The starting design is a 64-residue minibinder that lays its first and third helices against a largely helical surface of its target, a hemerythrin domain-containing protein from Acinetobacter.

Target sequence: MNSIILFFQKLFGIFKASSQQLQAEHTSNINQSTSAISYSEQLIPALKHDHQALINLYGQISYYILSQKYDAIQQNLDTLKTEFNRHIMQENVSFYCYLEQKFIQNPEQLETIKFYRKEMNGISHAFIKFIKKWQTTAICDDNIEEFRTEYETIGQVLAQRINQEEDHLYTMYQPS

Starting binder sequence: MKLTEEELATLALALLSQAQSYRKEGGHDEIIEELKEIIEKIISSLSPKNQEHARVVEIFAKAL

A model of the two together, with the target as the first chain:
Amino acid sequence: MNSIILFFQKLFGIFKASSQQLQAEHTSNINQSTSAISYSEQLIPALKHDHQALINLYGQISYYILSQKYDAIQQNLDTLKTEFNRHIMQENVSFYCYLEQKFIQNPEQLETIKFYRKEMNGISHAFIKFIKKWQTTAICDDNIEEFRTEYETIGQVLAQRINQEEDHLYTMYQPS
Amino acid sequence: MKLTEEELATLALALLSQAQSYRKEGGHDEIIEELKEIIEKIISSLSPKNQEHARVVEIFAKAL
């Protein structure tokens, strides 16, 4: 897991940007402090459903590469960007804020949660940078191998992260 | 009747989606493993070039 993240850092320069752009506390500081984030029994099923949809949308690009439907890839990238950003926003606001609140008195668990949140921010920047590159670069026979290599590498990171979330991190989300 | 490689890729994606649904429900480990094996067999049956094009589907299946 960590070696693939370091690879993305080298290729896309992502970790340094993540610490500047997403400060969840800043958003909550606008008008007045709100009370504790409430548990929602629908949150984890919704996040898992998002993962299934993202995997299906991302995997469909393989079909478009194979069938040489390169224009469909760029439309697919637009949808992926929108759905990914919505998913990450919900994770940040609902999931991570709840866990950090719940484990405020448990330094070991809190450190783990903050580590995973920081990793997510790095993956998010790498994914968005990949999307923006190929939204503005016409995909053709001359560059399809470059696209496929990046697509495959990002696919590995996404698969590992989703598995890590569903098997470990999401199981920490409990009503008490 | 023989399926085209495009049809095989479509089937692999459909099986991946079904395996993800089973994992979301929980309690389906045996059928999930069978679906993963079928997906891998489908991808392995493609021409070498099309195996490369479909590798992300195999990556997602292995992650289940």
């Amino acid at each position: 897991m960590n070696s693939i993240i370091l690879f993305f850092q080298k290729l896309f320069g992502i970790f340094k940007a993540s610490s500047q752009q997403l400060q969840a506390e800043h958003t909550s500081n606008i008008n007045q402090s709100t009370s504790a984030i409430s548990y929602s029994e629908q949150l984890i099923p919704a996040l898992k459903h998002d993962h299934q949809a993202l995997i299906n949308l991302y995997g469909q690009i393989s079909y478009y590469i194979l069938s040489q439907k390169y224009d469909a890839i760029q439309q697919n990238l637009d949808t992926l960007k929108t759905e990914f950003n919505r998913h990450i926003m919900q994770e940040n606001v609902s999931f991570y804020c709840y866990l950090e609140q719940k484990f405020i008195q448990n330094p070991e668990q809190l450190e783990t949660i903050k580590f995973y949140r920081k990793e997510m921010n790095g993956i998010s920047h790498a994914f968005i940078k990949f999307i923006k590159k190929w939204q503005t670069t016409a995909i053709c026979d001359d560059n399809i191998e470059e696209f496929r290599t990046e697509y495959e590498t990002i696919g590995q990171v996404l698969a590992q992260r989703i598995n890590q979330e569903e098997d470990h991190l999401y199981t920490m989300y409990q009503p008490s | 009747m023989k399926l085209t490689e495009e049809e095989l890729a479509t089937l692999a994606l459909a099986l991946l989606s079904q395996a993800q649904s089973y994992r979301k429900e929980g309690g389906h480990d045996e059928i999930i493993e069978e679906l993963k094996e079928i997906i891998e067999k489908i991808i392995s049956s493609l021409s070498p070039k099309n195996q490369e094009h479909a590798r992300v589907v195999e990556i997602f299946a292995k992650a289940l």

The binder's first helix runs past target Gln52, Asn56 and Tyr63, while its third reaches from target Leu66 across to Tyr151 and Ala159. All structures and shifts in binding here are computed, not measured. Each candidate alters the template, meaning the best design so far.

Is T10F predicted to gain affinity? Yes, by a large margin, and this candidate becomes the template. In the first helix, Thr10 only grazes target Tyr63, whereas phenylalanine rests against it, probably burying more nonpolar surface. Binder Arg55 also loses a close approach to the like-charged target Arg148.

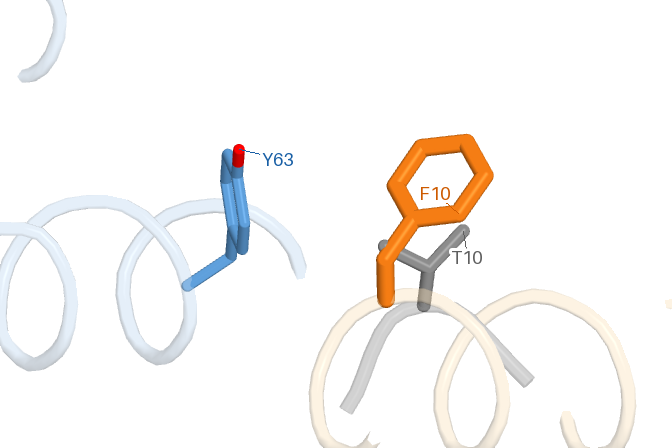
T10F beside target Tyr63, with the old side chain gray, the new one orange and the target residue blue. In every panel, a dashed line is a polar contact in that particular model; the discussion ignores those that don't recur across predictions.

How does I59H alter the modelled interaction? It is greatly diminished, so the template stays. Ile59, in the third helix, lies against target Gln156. Histidine yields no reliable placement of the binder, so a preference for a nonpolar side chain here is only an inference.

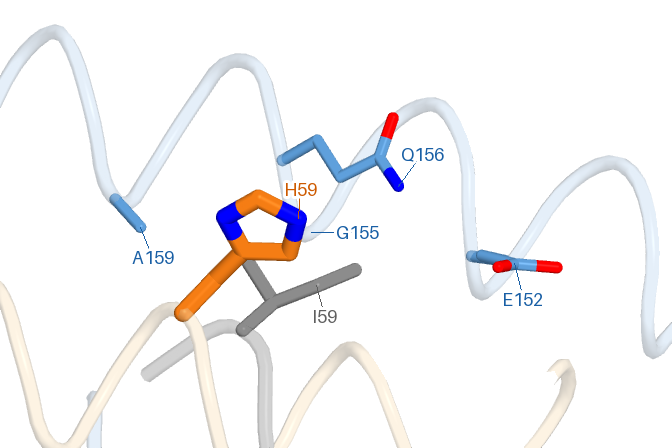
I59H near target Glu152, Gly155, Gln156 and Ala159.

What is the expected outcome of F60V? Probably much weaker binding, and the change is dropped. Binder Phe60 spans target Ile55, Tyr58, Gly59, Gly155 and Ala159, where the small residues leave room for a ring. Valine may be too short to fill that space, though its complex cannot be modelled with confidence.

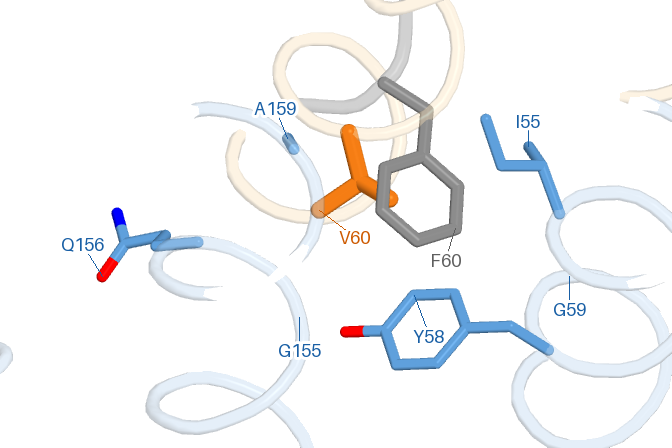
F60V among target Ile55, Tyr58, Gly59, Gly155 and Ala159.

Is the binder predicted to be worse than the template after V56M? Yes, far worse, so valine stays. Binder Val56 nestles against target Tyr58, Tyr151 and Glu152. The longer methionine may fit poorly, but there is no dependable structure to confirm it.

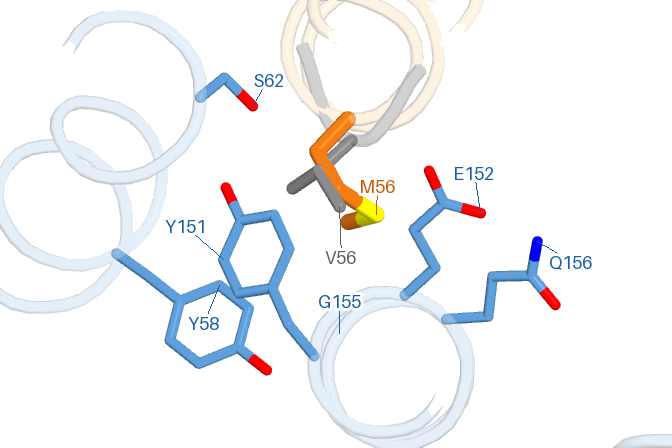
V56M near target Tyr58, Tyr151 and Glu152.

Does K24L make a better binder in the prediction? Yes, a far better one, and it is carried forward. The first helix's Lys24 merely brushes target His49 and Gln52, while leucine settles against target Lys48 and His49. Even polar residues offer nonpolar surface, and leucine plausibly uses the lysine's carbon chain and the histidine's ring.

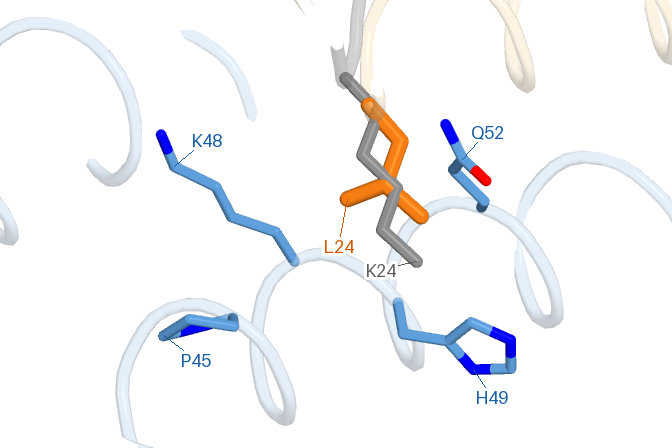
K24L beside target Lys48, His49 and Gln52.

Do Q20L and V56M together raise predicted affinity? No, it falls sharply, and neither is kept. Binder Leu20 touches target Gln52 and Ile55, as glutamine does. Binder Met56 trades target Tyr58 for Gly155, which binder Phe60 no longer contacts. Given the result for V56M alone, crowding by methionine is the likely cause, and the effect of Q20L remains unknown.

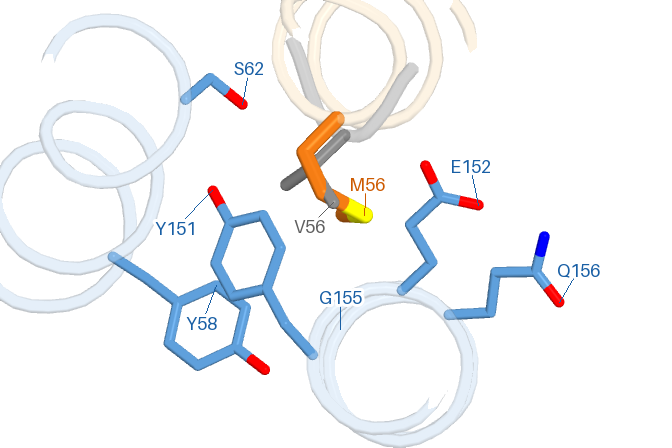
V56M with target Tyr58, Tyr151, Glu152 and Gly155.

What does E6K do to the computed interaction? It leaves it about the same, and the template stands. Binder Glu6 lies against target Leu66 and Ser67. Lysine keeps both and adds target Tyr63, but approaches the target's positive Lys69, so a small gain and a small repulsion may cancel.

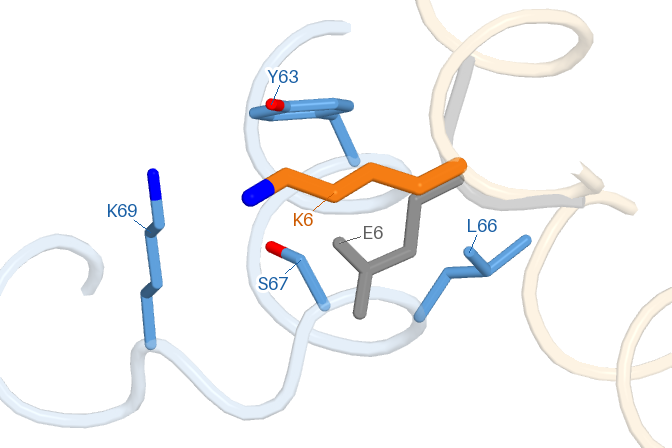
E6K near target Tyr63, Leu66, Ser67 and Lys69.

What should we expect from H53A? Binding is predicted to improve, and alanine joins the template. At this third-helix position, both residues touch target Ile65 and Leu66 and make a backbone hydrogen bond to target Ser62. These contacts do not explain the gain, although alanine's strong preference for helices could contribute.

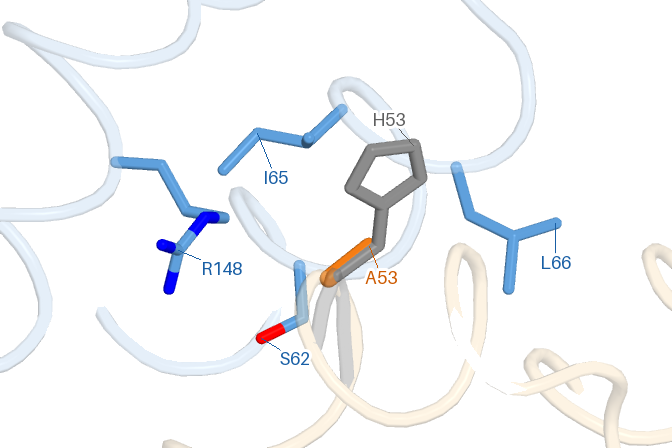
H53A near target Ser62, Ile65 and Leu66, with the old binder laid onto the new pose.

Is predicted binding worse after K49R? No, it is about the same, and lysine is retained. Either side chain only skims target Gln68 from the third helix, so exchanging one positive charge for another probably matters little.

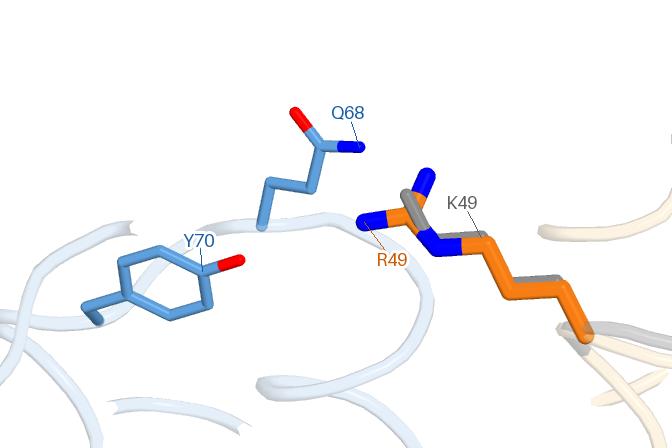
K49R beside target Gln68 and Tyr70.

Does A53K make the modelled binder better? No, it is hardly different, and alanine stays. Lysine preserves the backbone hydrogen bond to target Ser62 and the contacts with target Ile65 and Leu66. Since a long side chain does as well, small size alone seems not to explain alanine's advantage over histidine.

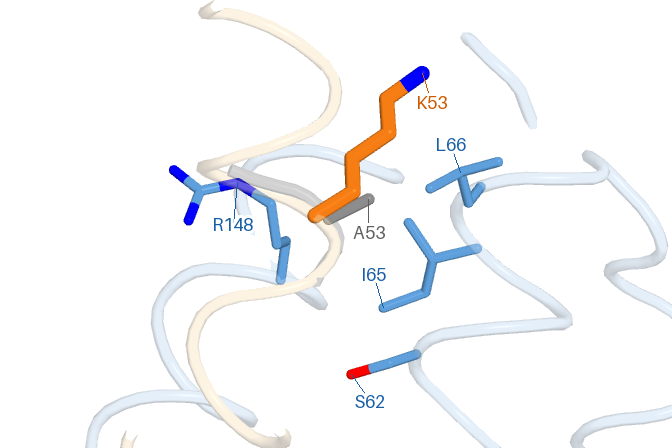
A53K with target Ser62, Ile65, Leu66 and Arg148.

Is F10I with A54M a gain in predicted affinity? Yes, and both enter the template. By this stage binder Phe10 sits against target Ile4, Phe7 and Phe8; isoleucine holds these and also reaches target Tyr63. Binder Ala54 scarcely meets target Ser62, whereas methionine lies against both Ser62 and Leu66. Either change could improve nonpolar packing, and the credit cannot be divided.

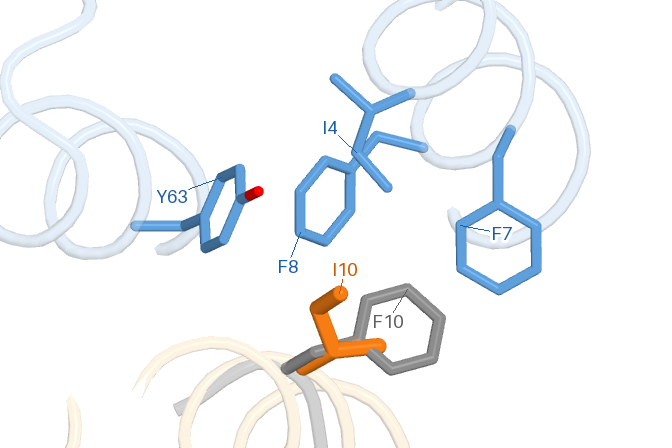
F10I among target Ile4, Phe7, Phe8 and Tyr63.

How do E52D and F60H together alter the predicted interaction? It is diminished, and both are set aside. The shorter binder Asp52 still touches target Arg148 but loses the salt bridge. Binder His60 gains a hydrogen bond to the backbone of target Gly155 while giving up target Gly59 and Ala159. Binder Ile10 and Leu13 also lose target Phe8. A polar ring may suit the site less well, though this pair does not isolate it.

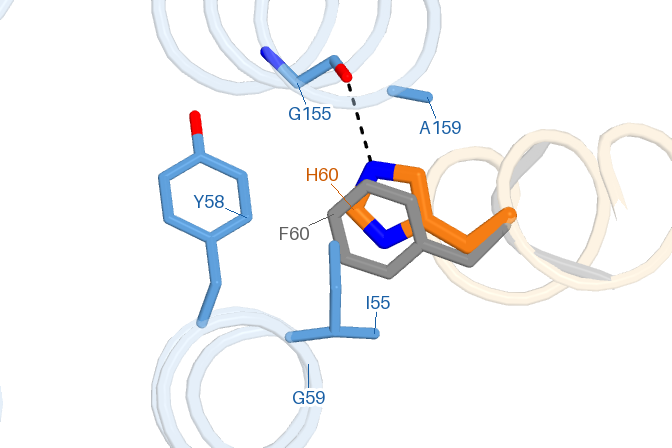
F60H among target Ile55, Tyr58, Gly59, Gly155 and Ala159.

What is the expected outcome of E6Q? Probably unchanged binding, so glutamate remains. Glutamine keeps the contacts with target Leu66 and Ser67, while binder Ile10 loses target Phe8. Negative, positive and neutral residues fare alike at binder position 6, suggesting that its charge is unimportant.

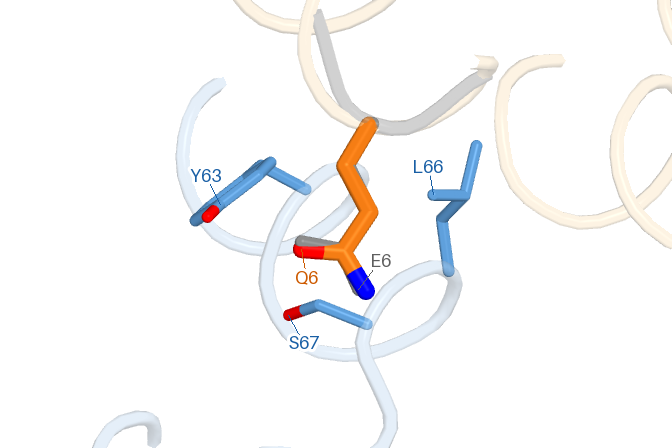
E6Q beside target Tyr63, Leu66 and Ser67.

Is a candidate with A14M and L24R worse than the template? No, it is predicted to bind about as well, and the template holds. Binder Ala14 hardly reaches target Leu11, while methionine rests on target Phe7. Binder Arg24 keeps leucine's contacts with target Lys48 and His49 and hydrogen-bonds to target Gln52, whose backbone also gains a bond from binder Gln20. The added contacts bring no clear benefit, perhaps because ordering flexible side chains has a cost.

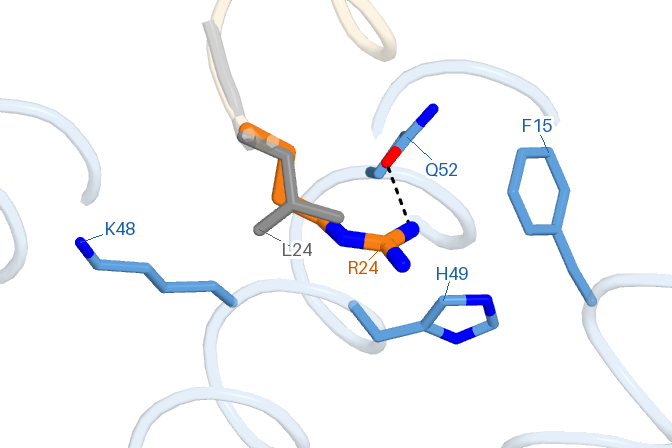
L24R near target Lys48, His49 and Gln52.

Does M54H make a better binder? No, the prediction is a worse one, and methionine is kept. Histidine still touches target Ser62 but exchanges target Leu66 for Tyr63. This suggests that methionine's flexible, nonpolar contact with the leucine is useful.

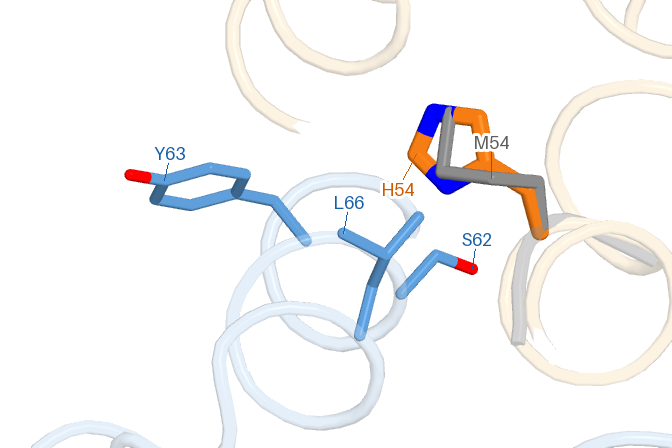
M54H beside target Ser62, Tyr63 and Leu66.

Do S17N and Q20Y raise computed affinity? No, it is essentially unchanged, and neither is adopted. Binder Ser17 touches target Phe12 and hydrogen-bonds to target Asn56; asparagine instead leans on Asn56 and bonds to target Gln52. Binder Tyr20 keeps target Ile55 but not Gln52. Binder Ser21 loses its bond to that glutamine, and binder Arg23 its salt bridge to target Asp167, so this polar network appears to tolerate rearrangement.

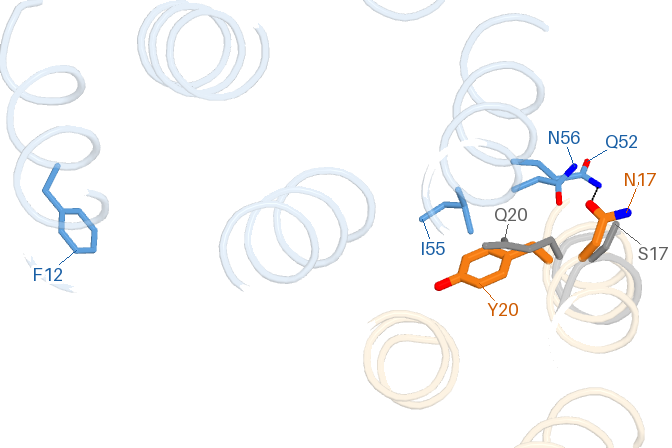
S17N and Q20Y with target Phe12, Gln52, Ile55 and Asn56.

How does E52P affect the modelled interaction? It is much the same, and the template keeps glutamate. Proline stays against target Arg148 without the salt bridge, which suggests that the bridge is dispensable. Proline often disrupts helices, but may be tolerated this near the start of the third.

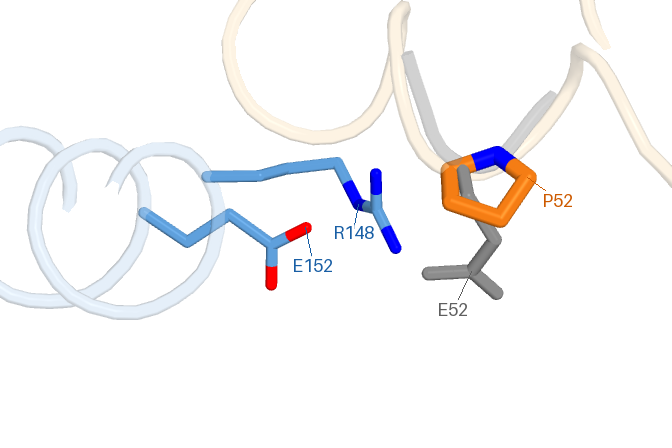
E52P near target Arg148 and Glu152.

What binding outcome is expected of K49Y? Probably no real difference, so lysine stays. Binder Lys49 grazes target Gln68, and tyrosine makes similarly faint contact with target Ile65, Tyr70 and Arg148. The position seems too peripheral for a ring to help.

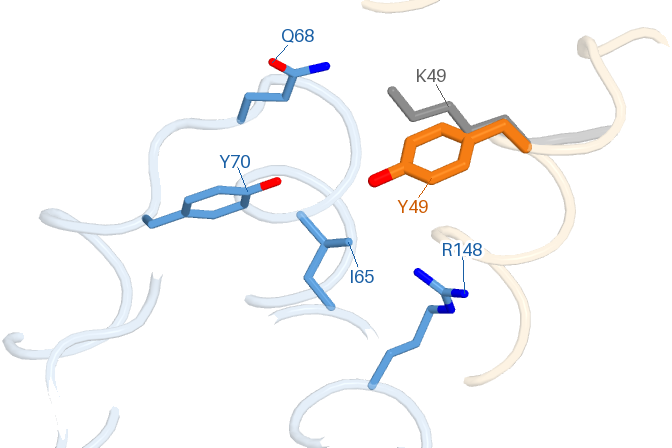
K49Y near target Ile65, Gln68, Tyr70 and Arg148.

The best design overall carries T10I, K24L, H53A and A54M relative to the start. It is predicted to bind far better, with a confidently modelled interface.

Its sequence is: MKLTEEELAILALALLSQAQSYRLEGGHDEIIEELKEIIEKIISSLSPKNQEAMRVVEIFAKAL

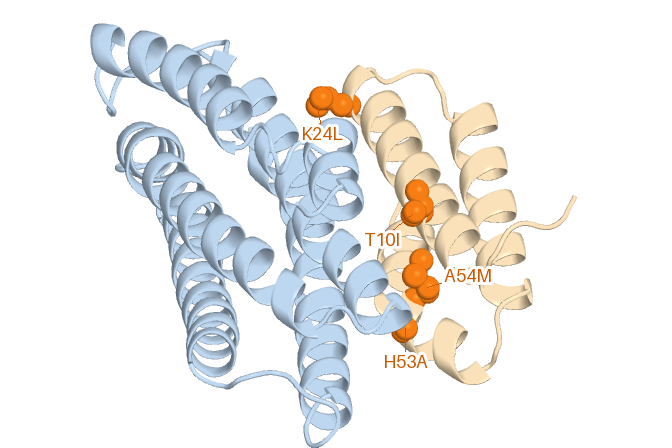
The whole final complex, with the target pale blue, the binder pale orange and the side chains that differ from the start as orange spheres.

Against this target, the predictions favor nonpolar side chains on both contacting helices. On the binder's first helix, position 10 wants a substantial hydrophobic residue facing target Ile4, Phe7, Phe8 and Tyr63. Leucine at position 24 suits target Lys48 and His49, though arginine does as well alongside A14M. On the third helix, they favor Met54 against target Leu66, compact Val56 against target Tyr58 and Tyr151, Ile59 against target Gln156, and the Phe60 ring over target Gly59 and Gly155. Alanine or lysine is preferred to histidine at binder position 53.

Binder positions 6, 49 and 52 look permissive, as does the polar pair at 17 and 20. The predictions argue against methionine at 56, histidine at 54 or 59, valine at 60 and, less certainly, histidine at 60.